Engineer: What surface does this 90-residue minibinder cover on its target, a CHAD domain-containing protein from Ignisphaera?

The target sequence is: MIEQVNEVIKKLELAVNRHSMRVKQCKKALREYRRGAATDEDVRNSIAKLLRASKAIRKLLEQLNEYSHFDALDGEASERLHLLAFFISEVSVNEELELWHNILTDSNTIIGVEDLHAQLEHLEQLRQLAHKLFDKTKR

The starting binder is: QEEDDSSESKKKRKEIKKFVIVFLRLLARYFKEDQPDVYEKIQYLLENITEDNPEEHLEQLMNLLEGDDVPDSIKTFAKEFKNYVSRQLN

This is the structural model for those sequences.
Amino acid sequence: MIEQVNEVIKKLELAVNRHSMRVKQCKKALREYRRGAATDEDVRNSIAKLLRASKAIRKLLEQLNEYSHFDALDGEASERLHLLAFFISEVSVNEELELWHNILTDSNTIIGVEDLHAQLEHLEQLRQLAHKLFDKTKR
Amino acid sequence: QEEDDSSESKKKRKEIKKFVIVFLRLLARYFKEDQPDVYEKIQYLLENITEDNPEEHLEQLMNLLEGDDVPDSIKTFAKEFKNYVSRQLN
């Protein structure tokens, strides 16, 4: 059980890193699109990868929030999880939100309004899951 | 009770050092692909961290993160962590 939680923490760390990479890649694709150097498809592909990376974080946070024995984690594992939860709520969520706000000003053809609304709701859920985990790992 | 306070203070600094290492590794990974100069400077901080210099290291980090190429979310994350460390050591 403790070793399984440590494996999920490692997966969360990798998912957070991948998500950050996908946000940066989307920002680059959008800049290239605005310059006429990238196609609509290039931007849509980068967005699809970002959406998957964002959902991967949520699934892992949901798994971790089902745990009830965080006080049994060793100090390093608990600290990593506490910092990852804080990073998700302060960096990951806010950078993805900023991306969506930038997209709203430029083109509805890249992402539909209903899909964007669903993603904004997902990001609020992500923030709440991160805050809950942050509180559970507080020292 | 000075020995108890000194031993508790050393234990706290050891715990804070570990926490700062985890924090710096997380930030280093964030910059690794797109700002390798920032990444390398964070690696230097990691190589030189001790129990006695975490406040100085975090101050150097904040100066490093002042650039326009660093997102505001990262600056806020780092500033809040630095404030936390200051509260724990004071």

Analyst: It covers a helical surface where the target's Leu83, Phe86, Phe87 and Val91 form a hydrophobic patch, bordered by charged residues including Glu13, Lys24, Glu79, Glu90 and Glu95. The binder meets it with helix 1, helix 4 and a loop. All the structures and effects here are computed, with designs judged at the predicted interface, and none is measured. Each mutant is built on, and compared with, the incumbent, the best design so far.

Engineer: What does F77I do, in the binder's helix 4?

Analyst: The predicted effect is strongly negative. Binder Phe77 rests against the target's Phe86, Phe87 and Val91. Isoleucine keeps those neighbours and adds Glu90, but binder Ser73 loses target Val91, and binder Ile74 loses target Phe87. A side chain that branches close to the backbone may disturb how this helix sits.

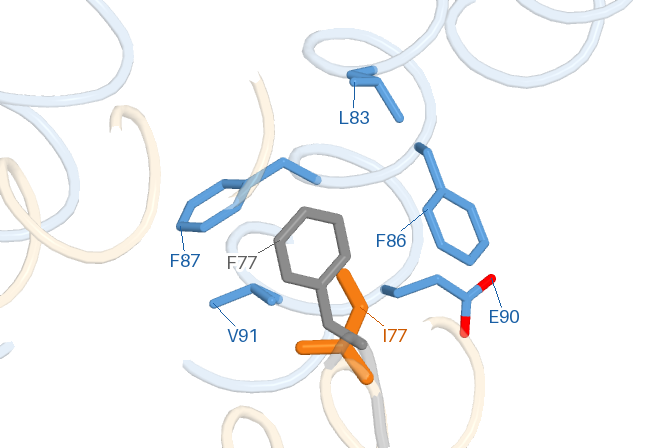
F77I beside target Phe86, Phe87 and Val91, with the old side chain in gray, the new one in orange and target residues in blue. Dashes in these pictures mark polar contacts in a single prediction; the description keeps to bonds found in a majority of the models.

Engineer: And S73A, a turn earlier in that helix?

Analyst: It scores far below the incumbent. The serine touches target Val91 and hydrogen-bonds to target Glu95, whereas alanine has no hydroxyl and only grazes the area. This design probably depends on that polar link to Glu95.

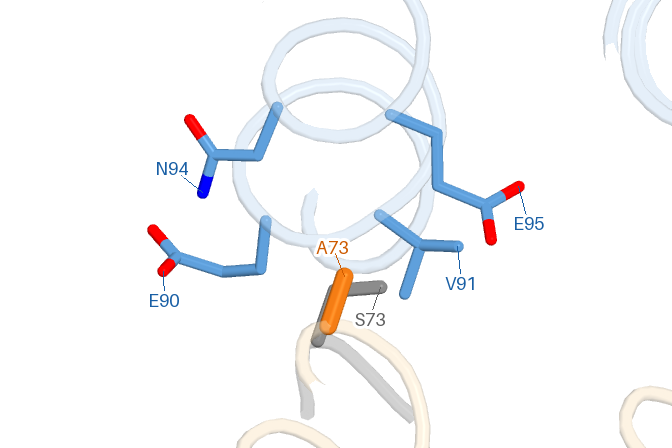
S73A with target Glu90, Val91, Asn94 and Glu95.

Engineer: How about reversing a charge in helix 1 with K18E?

Analyst: Predicted affinity is essentially unchanged, so the lysine stays. It has no consistent partner on the target. Glutamate comes near the like charge of target Glu79, apparently too peripheral an encounter to matter.

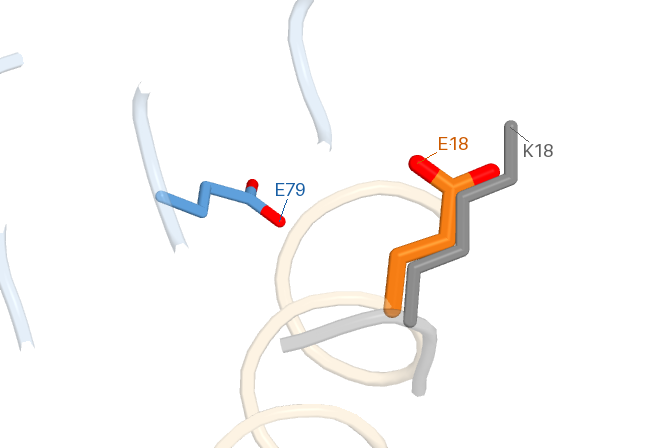
K18E with target Glu79.

Engineer: What comes of E15L, in the same helix?

Analyst: The mutant scores about level with the incumbent and is set aside. Glutamate and leucine both merely brush target Glu79, so the new hydrophobic side chain seems to have little to bury itself against.

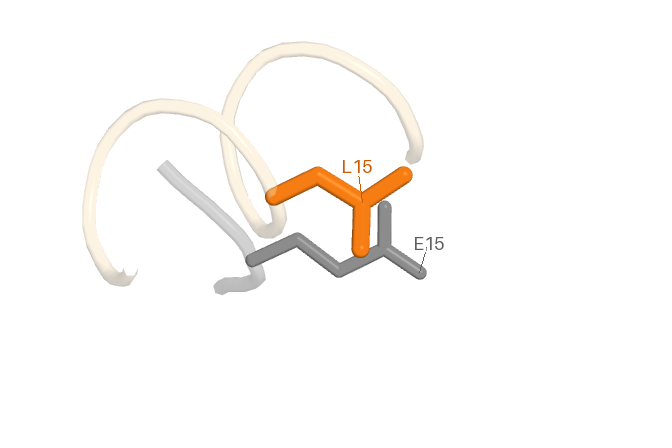
E15L, with no target residue near enough to be drawn.

Engineer: What about a larger side chain, with V22F?

Analyst: The predicted effect is neutral, and valine remains. It lies against target Arg80 and Leu83, while phenylalanine reaches Glu13 and Leu84 and the binder shifts. Binder Phe23 gains target Leu84 and Phe87, but binder Leu26 leaves target Leu83, and binder Arg29 loses its salt bridge to target Glu13. The gains and losses plausibly cancel.

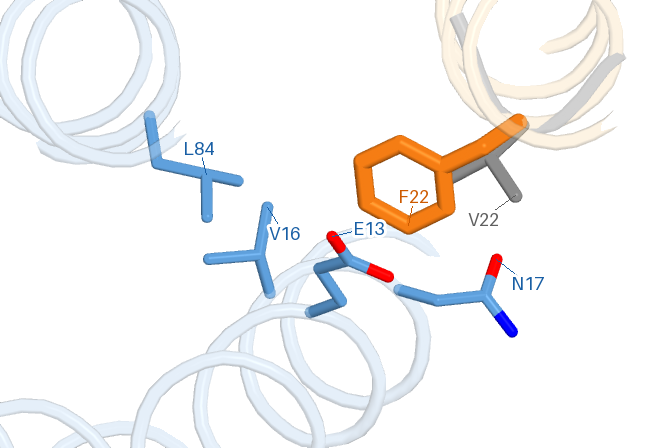
V22F with target Glu13, Val16, Asn17 and Leu84, the old binder laid onto the new pose.

Engineer: How does F77V fare?

Analyst: The modelled interaction gets much weaker. Valine touches target Phe86, Glu90 and Val91 but gives up the ring's contact with Phe87, and binder Ser73 again loses target Val91. Like isoleucine, valine branches at its first side-chain carbon, a shape that helices tend to disfavor and that may fit badly here.

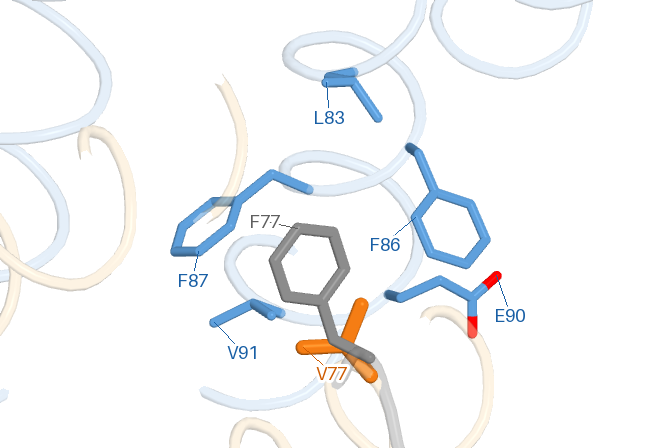
F77V with target Phe86, Phe87, Glu90 and Val91.

Engineer: What happens with R29L, in helix 1?

Analyst: Predicted affinity rises, and this mutant becomes the incumbent. Arginine's salt bridge with target Glu13 gives way to leucine lying against the same residue. An exposed salt bridge often earns little because water competes for both charges, so a less flexible, nonpolar contact may be the better bargain.

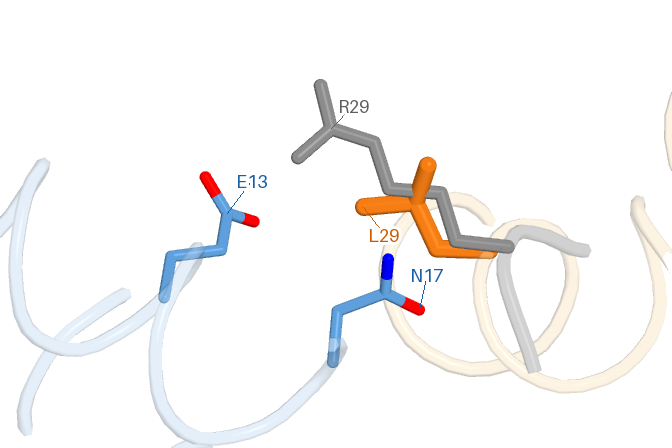
R29L with target Glu13 and Asn17.

Engineer: With binder Leu29 in place, what does E80K do in helix 4?

Analyst: Its predicted effect is positive, so it is carried forward too. The glutamate touches target Phe86 but sits near the negative charge of target Glu90. Lysine keeps the Phe86 contact and forms a salt bridge with Glu90, which binder Phe77 now also reaches. Turning repulsion into attraction is the likely benefit.

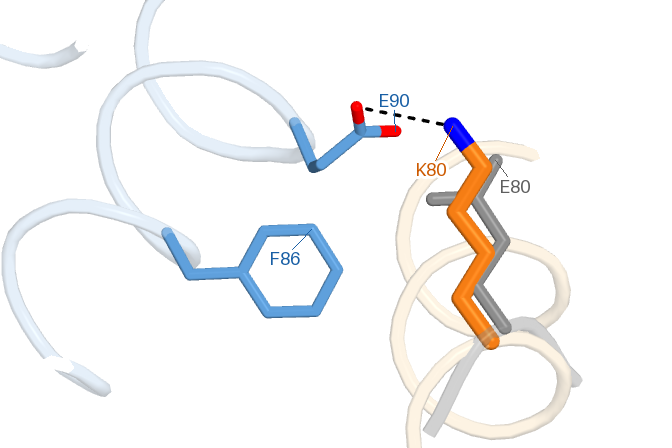
E80K with target Phe86 and Glu90.

Engineer: And the pair L29T/D34Y, both in helix 1?

Analyst: It scores below the incumbent and is dropped. Binder Leu29 touches target Glu13 and Asn17 in the incumbent, and threonine retains only Asn17. Tyrosine stays against target Lys24 but cannot make the salt bridge that binder Asp34 does. Either loss could be responsible, since the mutations arrive together.

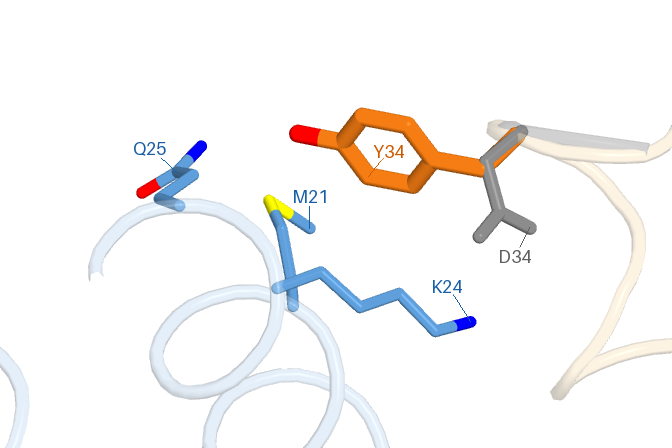
D34Y with target Met21, Lys24 and Gln25.

Engineer: What does a different ring do, with F77H?

Analyst: Predicted affinity falls sharply. Phenylalanine nestles among target Phe86, Phe87, Glu90 and Val91, but the histidine mutant cannot be placed reliably, so its contacts are unknown. A polar ring may be poorly suited to this largely hydrophobic spot.

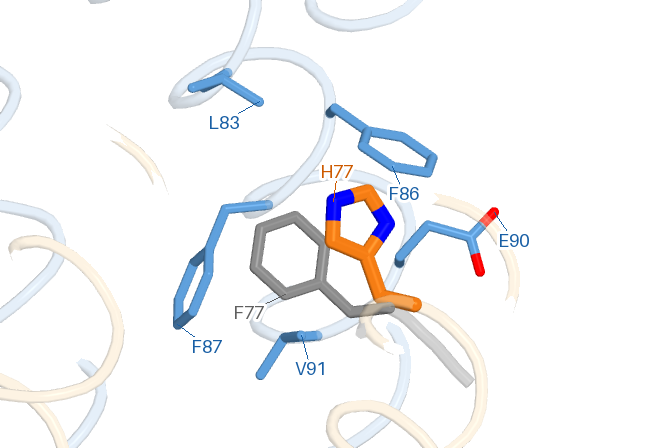
F77H laid onto the earlier design's pose, with target Phe86, Phe87, Glu90 and Val91.

Engineer: How does K18E behave on the present incumbent?

Analyst: The modelled interaction again holds steady, and the mutation is left out. Either side chain only skims target Glu79, which suggests that charge matters little at this position.

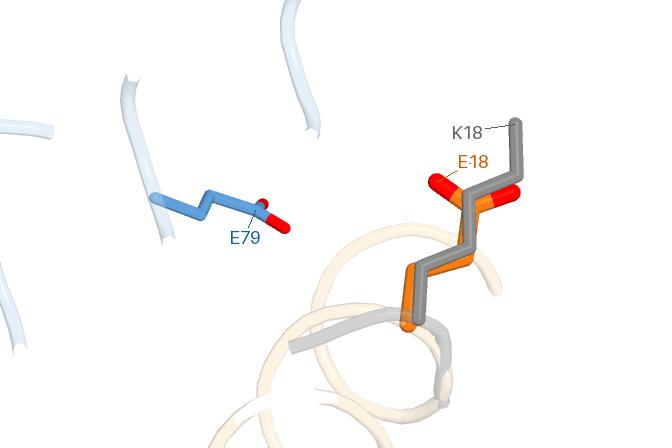
K18E beside target Glu79.

Engineer: What about L26Q, in helix 1?

Analyst: It scores about the same, so leucine is retained. Binder Leu26 sits against target Leu83, Leu84 and Phe87. Glutamine keeps Leu83 and Phe87 and hydrogen-bonds to target Asn17, while binder Tyr30 loses its Phe87 contact. Finding a partner for the amide may offset the cost of bringing it to a hydrophobic surface.

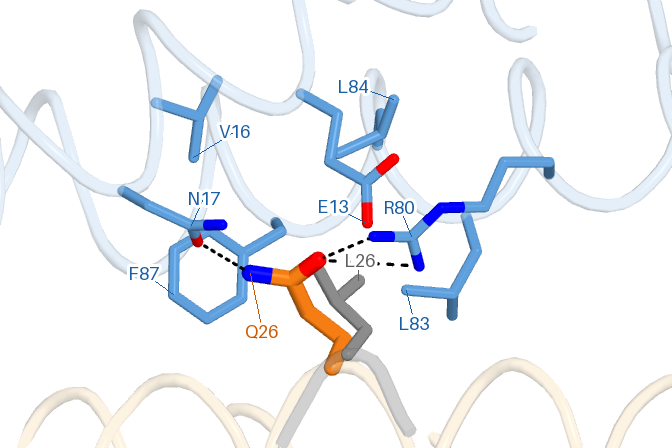
L26Q with target Asn17, Leu83, Leu84 and Phe87.

Engineer: And L26F at the same position?

Analyst: The predicted effect is large and negative. The ring keeps target Leu84 and Phe87 and reaches Glu13 and Val16, but it loses target Leu83, as does binder Phe19. Binder Phe23 and Phe77 pick up Leu83, so the contacts alone don't explain the size of the drop. Since glutamine is tolerated, the trouble may be the ring's rigid bulk.

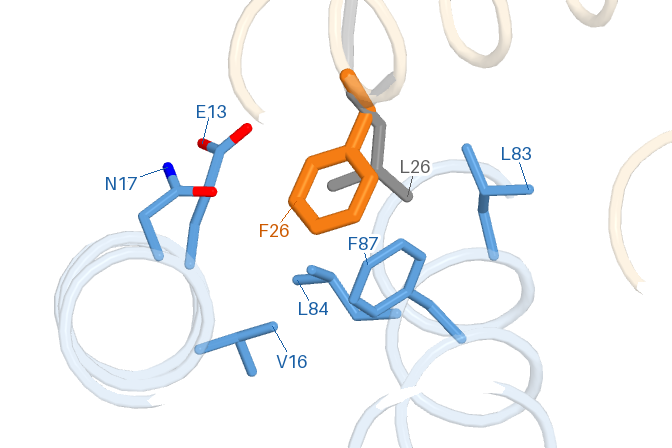
L26F with target Glu13, Val16, Leu83, Leu84 and Phe87.

Engineer: What does P71T/F77A do, changing the loop and helix 4 together?

Analyst: The modelled interaction gets stronger, and both mutations enter the incumbent. Binder Pro71 simply touches target Glu95, while threonine also hydrogen-bonds to it, and binder Ser73 gives up its own bond there. Alanine keeps only target Phe86 from the ring's contacts. In helix 1, Phe19 gains target His82, and Leu26 trades target Phe87 for Glu13.

The new hydrogen bond may help, and small, helix-friendly alanine may fit where branched or polar side chains do not. Neither mutation appears alone, so neither can take the credit, but the ring is evidently dispensable in this combination.

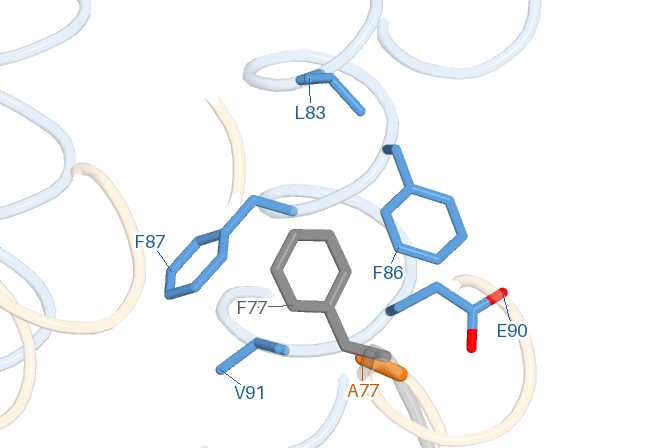
F77A with target Phe86, Phe87, Glu90 and Val91.

Engineer: How does Y30H turn out, in helix 1?

Analyst: Predicted affinity falls, so tyrosine stays. Binder Tyr30 spans target Ser20, Lys24, Phe87 and Glu95, with a hydrogen bond to Glu95 and a backbone hydrogen bond with Lys24. Histidine preserves the Lys24 and Phe87 contacts and bonds to Ser20, but no longer reaches Glu95. That shorter reach is the likely cost.

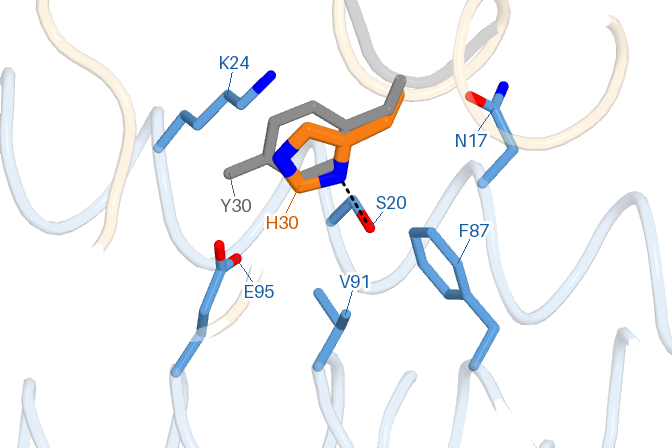
Y30H with target Ser20, Lys24, Phe87 and Glu95.

Engineer: And S73A on this incumbent?

Analyst: This time the predicted effect is negligible, and serine is kept. Both side chains make only glancing contact with target Glu90, Val91, Asn94 and Glu95. In the starting design the same mutation removes a hydrogen bond to Glu95. Here binder Thr71 supplies one instead, which probably makes the serine expendable.

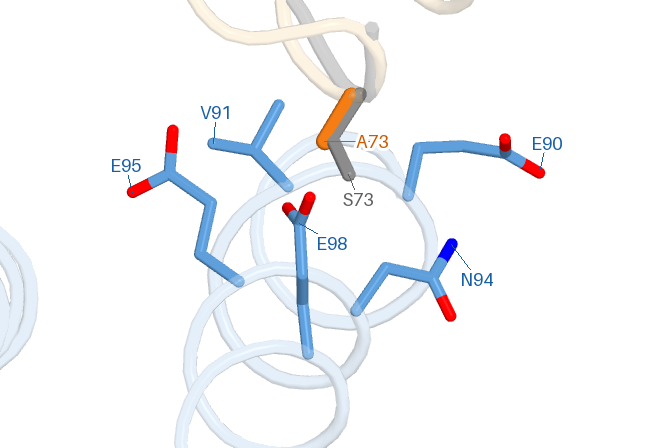
S73A with target Glu90, Val91, Asn94, Glu95 and Glu98.

Engineer: Which design is best overall?

Analyst: The one carrying R29L/P71T/F77A/E80K. It scores far above the start, and its interface is predicted with confidence.

Its sequence is: QEEDDSSESKKKRKEIKKFVIVFLRLLALYFKEDQPDVYEKIQYLLENITEDNPEEHLEQLMNLLEGDDVTDSIKTAAKKFKNYVSRQLN

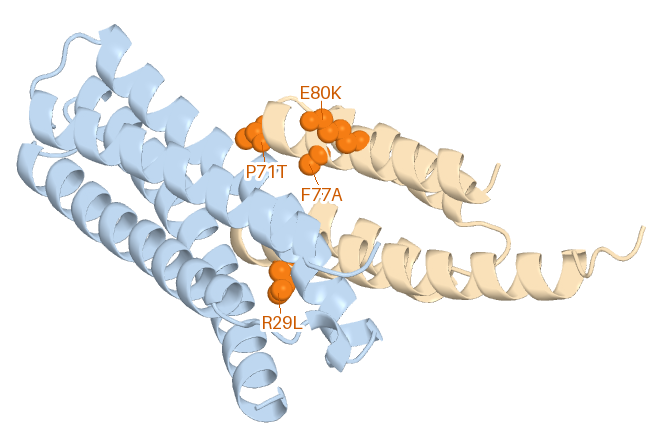
The final complex, with the target in pale blue, the binder in pale orange and the side chains changed by R29L/P71T/F77A/E80K as orange spheres.

Engineer: So what does this target want from a binder?

Analyst: The predictions favor a hydrophobic centre, with binder Phe19, Val22, Phe23, Leu26 and Phe81 gathered around target Leu83, and binder Ile74 against target Phe87 and Val91. At the rim, they favor hydrogen bonds to target Glu95, from binder Tyr30 and from a small hydroxyl side chain, either Ser73 or Thr71. They also prefer lysine at binder position 80, facing target Glu90, and leucine over arginine at 29, beside target Glu13. Binder Asp34 keeps its salt bridge to target Lys24, though its separate value is unknown.

They argue against phenylalanine at binder position 26, histidine at 30, and isoleucine, valine or histidine at 77, where phenylalanine serves, as does alanine alongside Thr71. The mutations at binder positions 15 and 18, which hardly reach the target, make little predicted difference.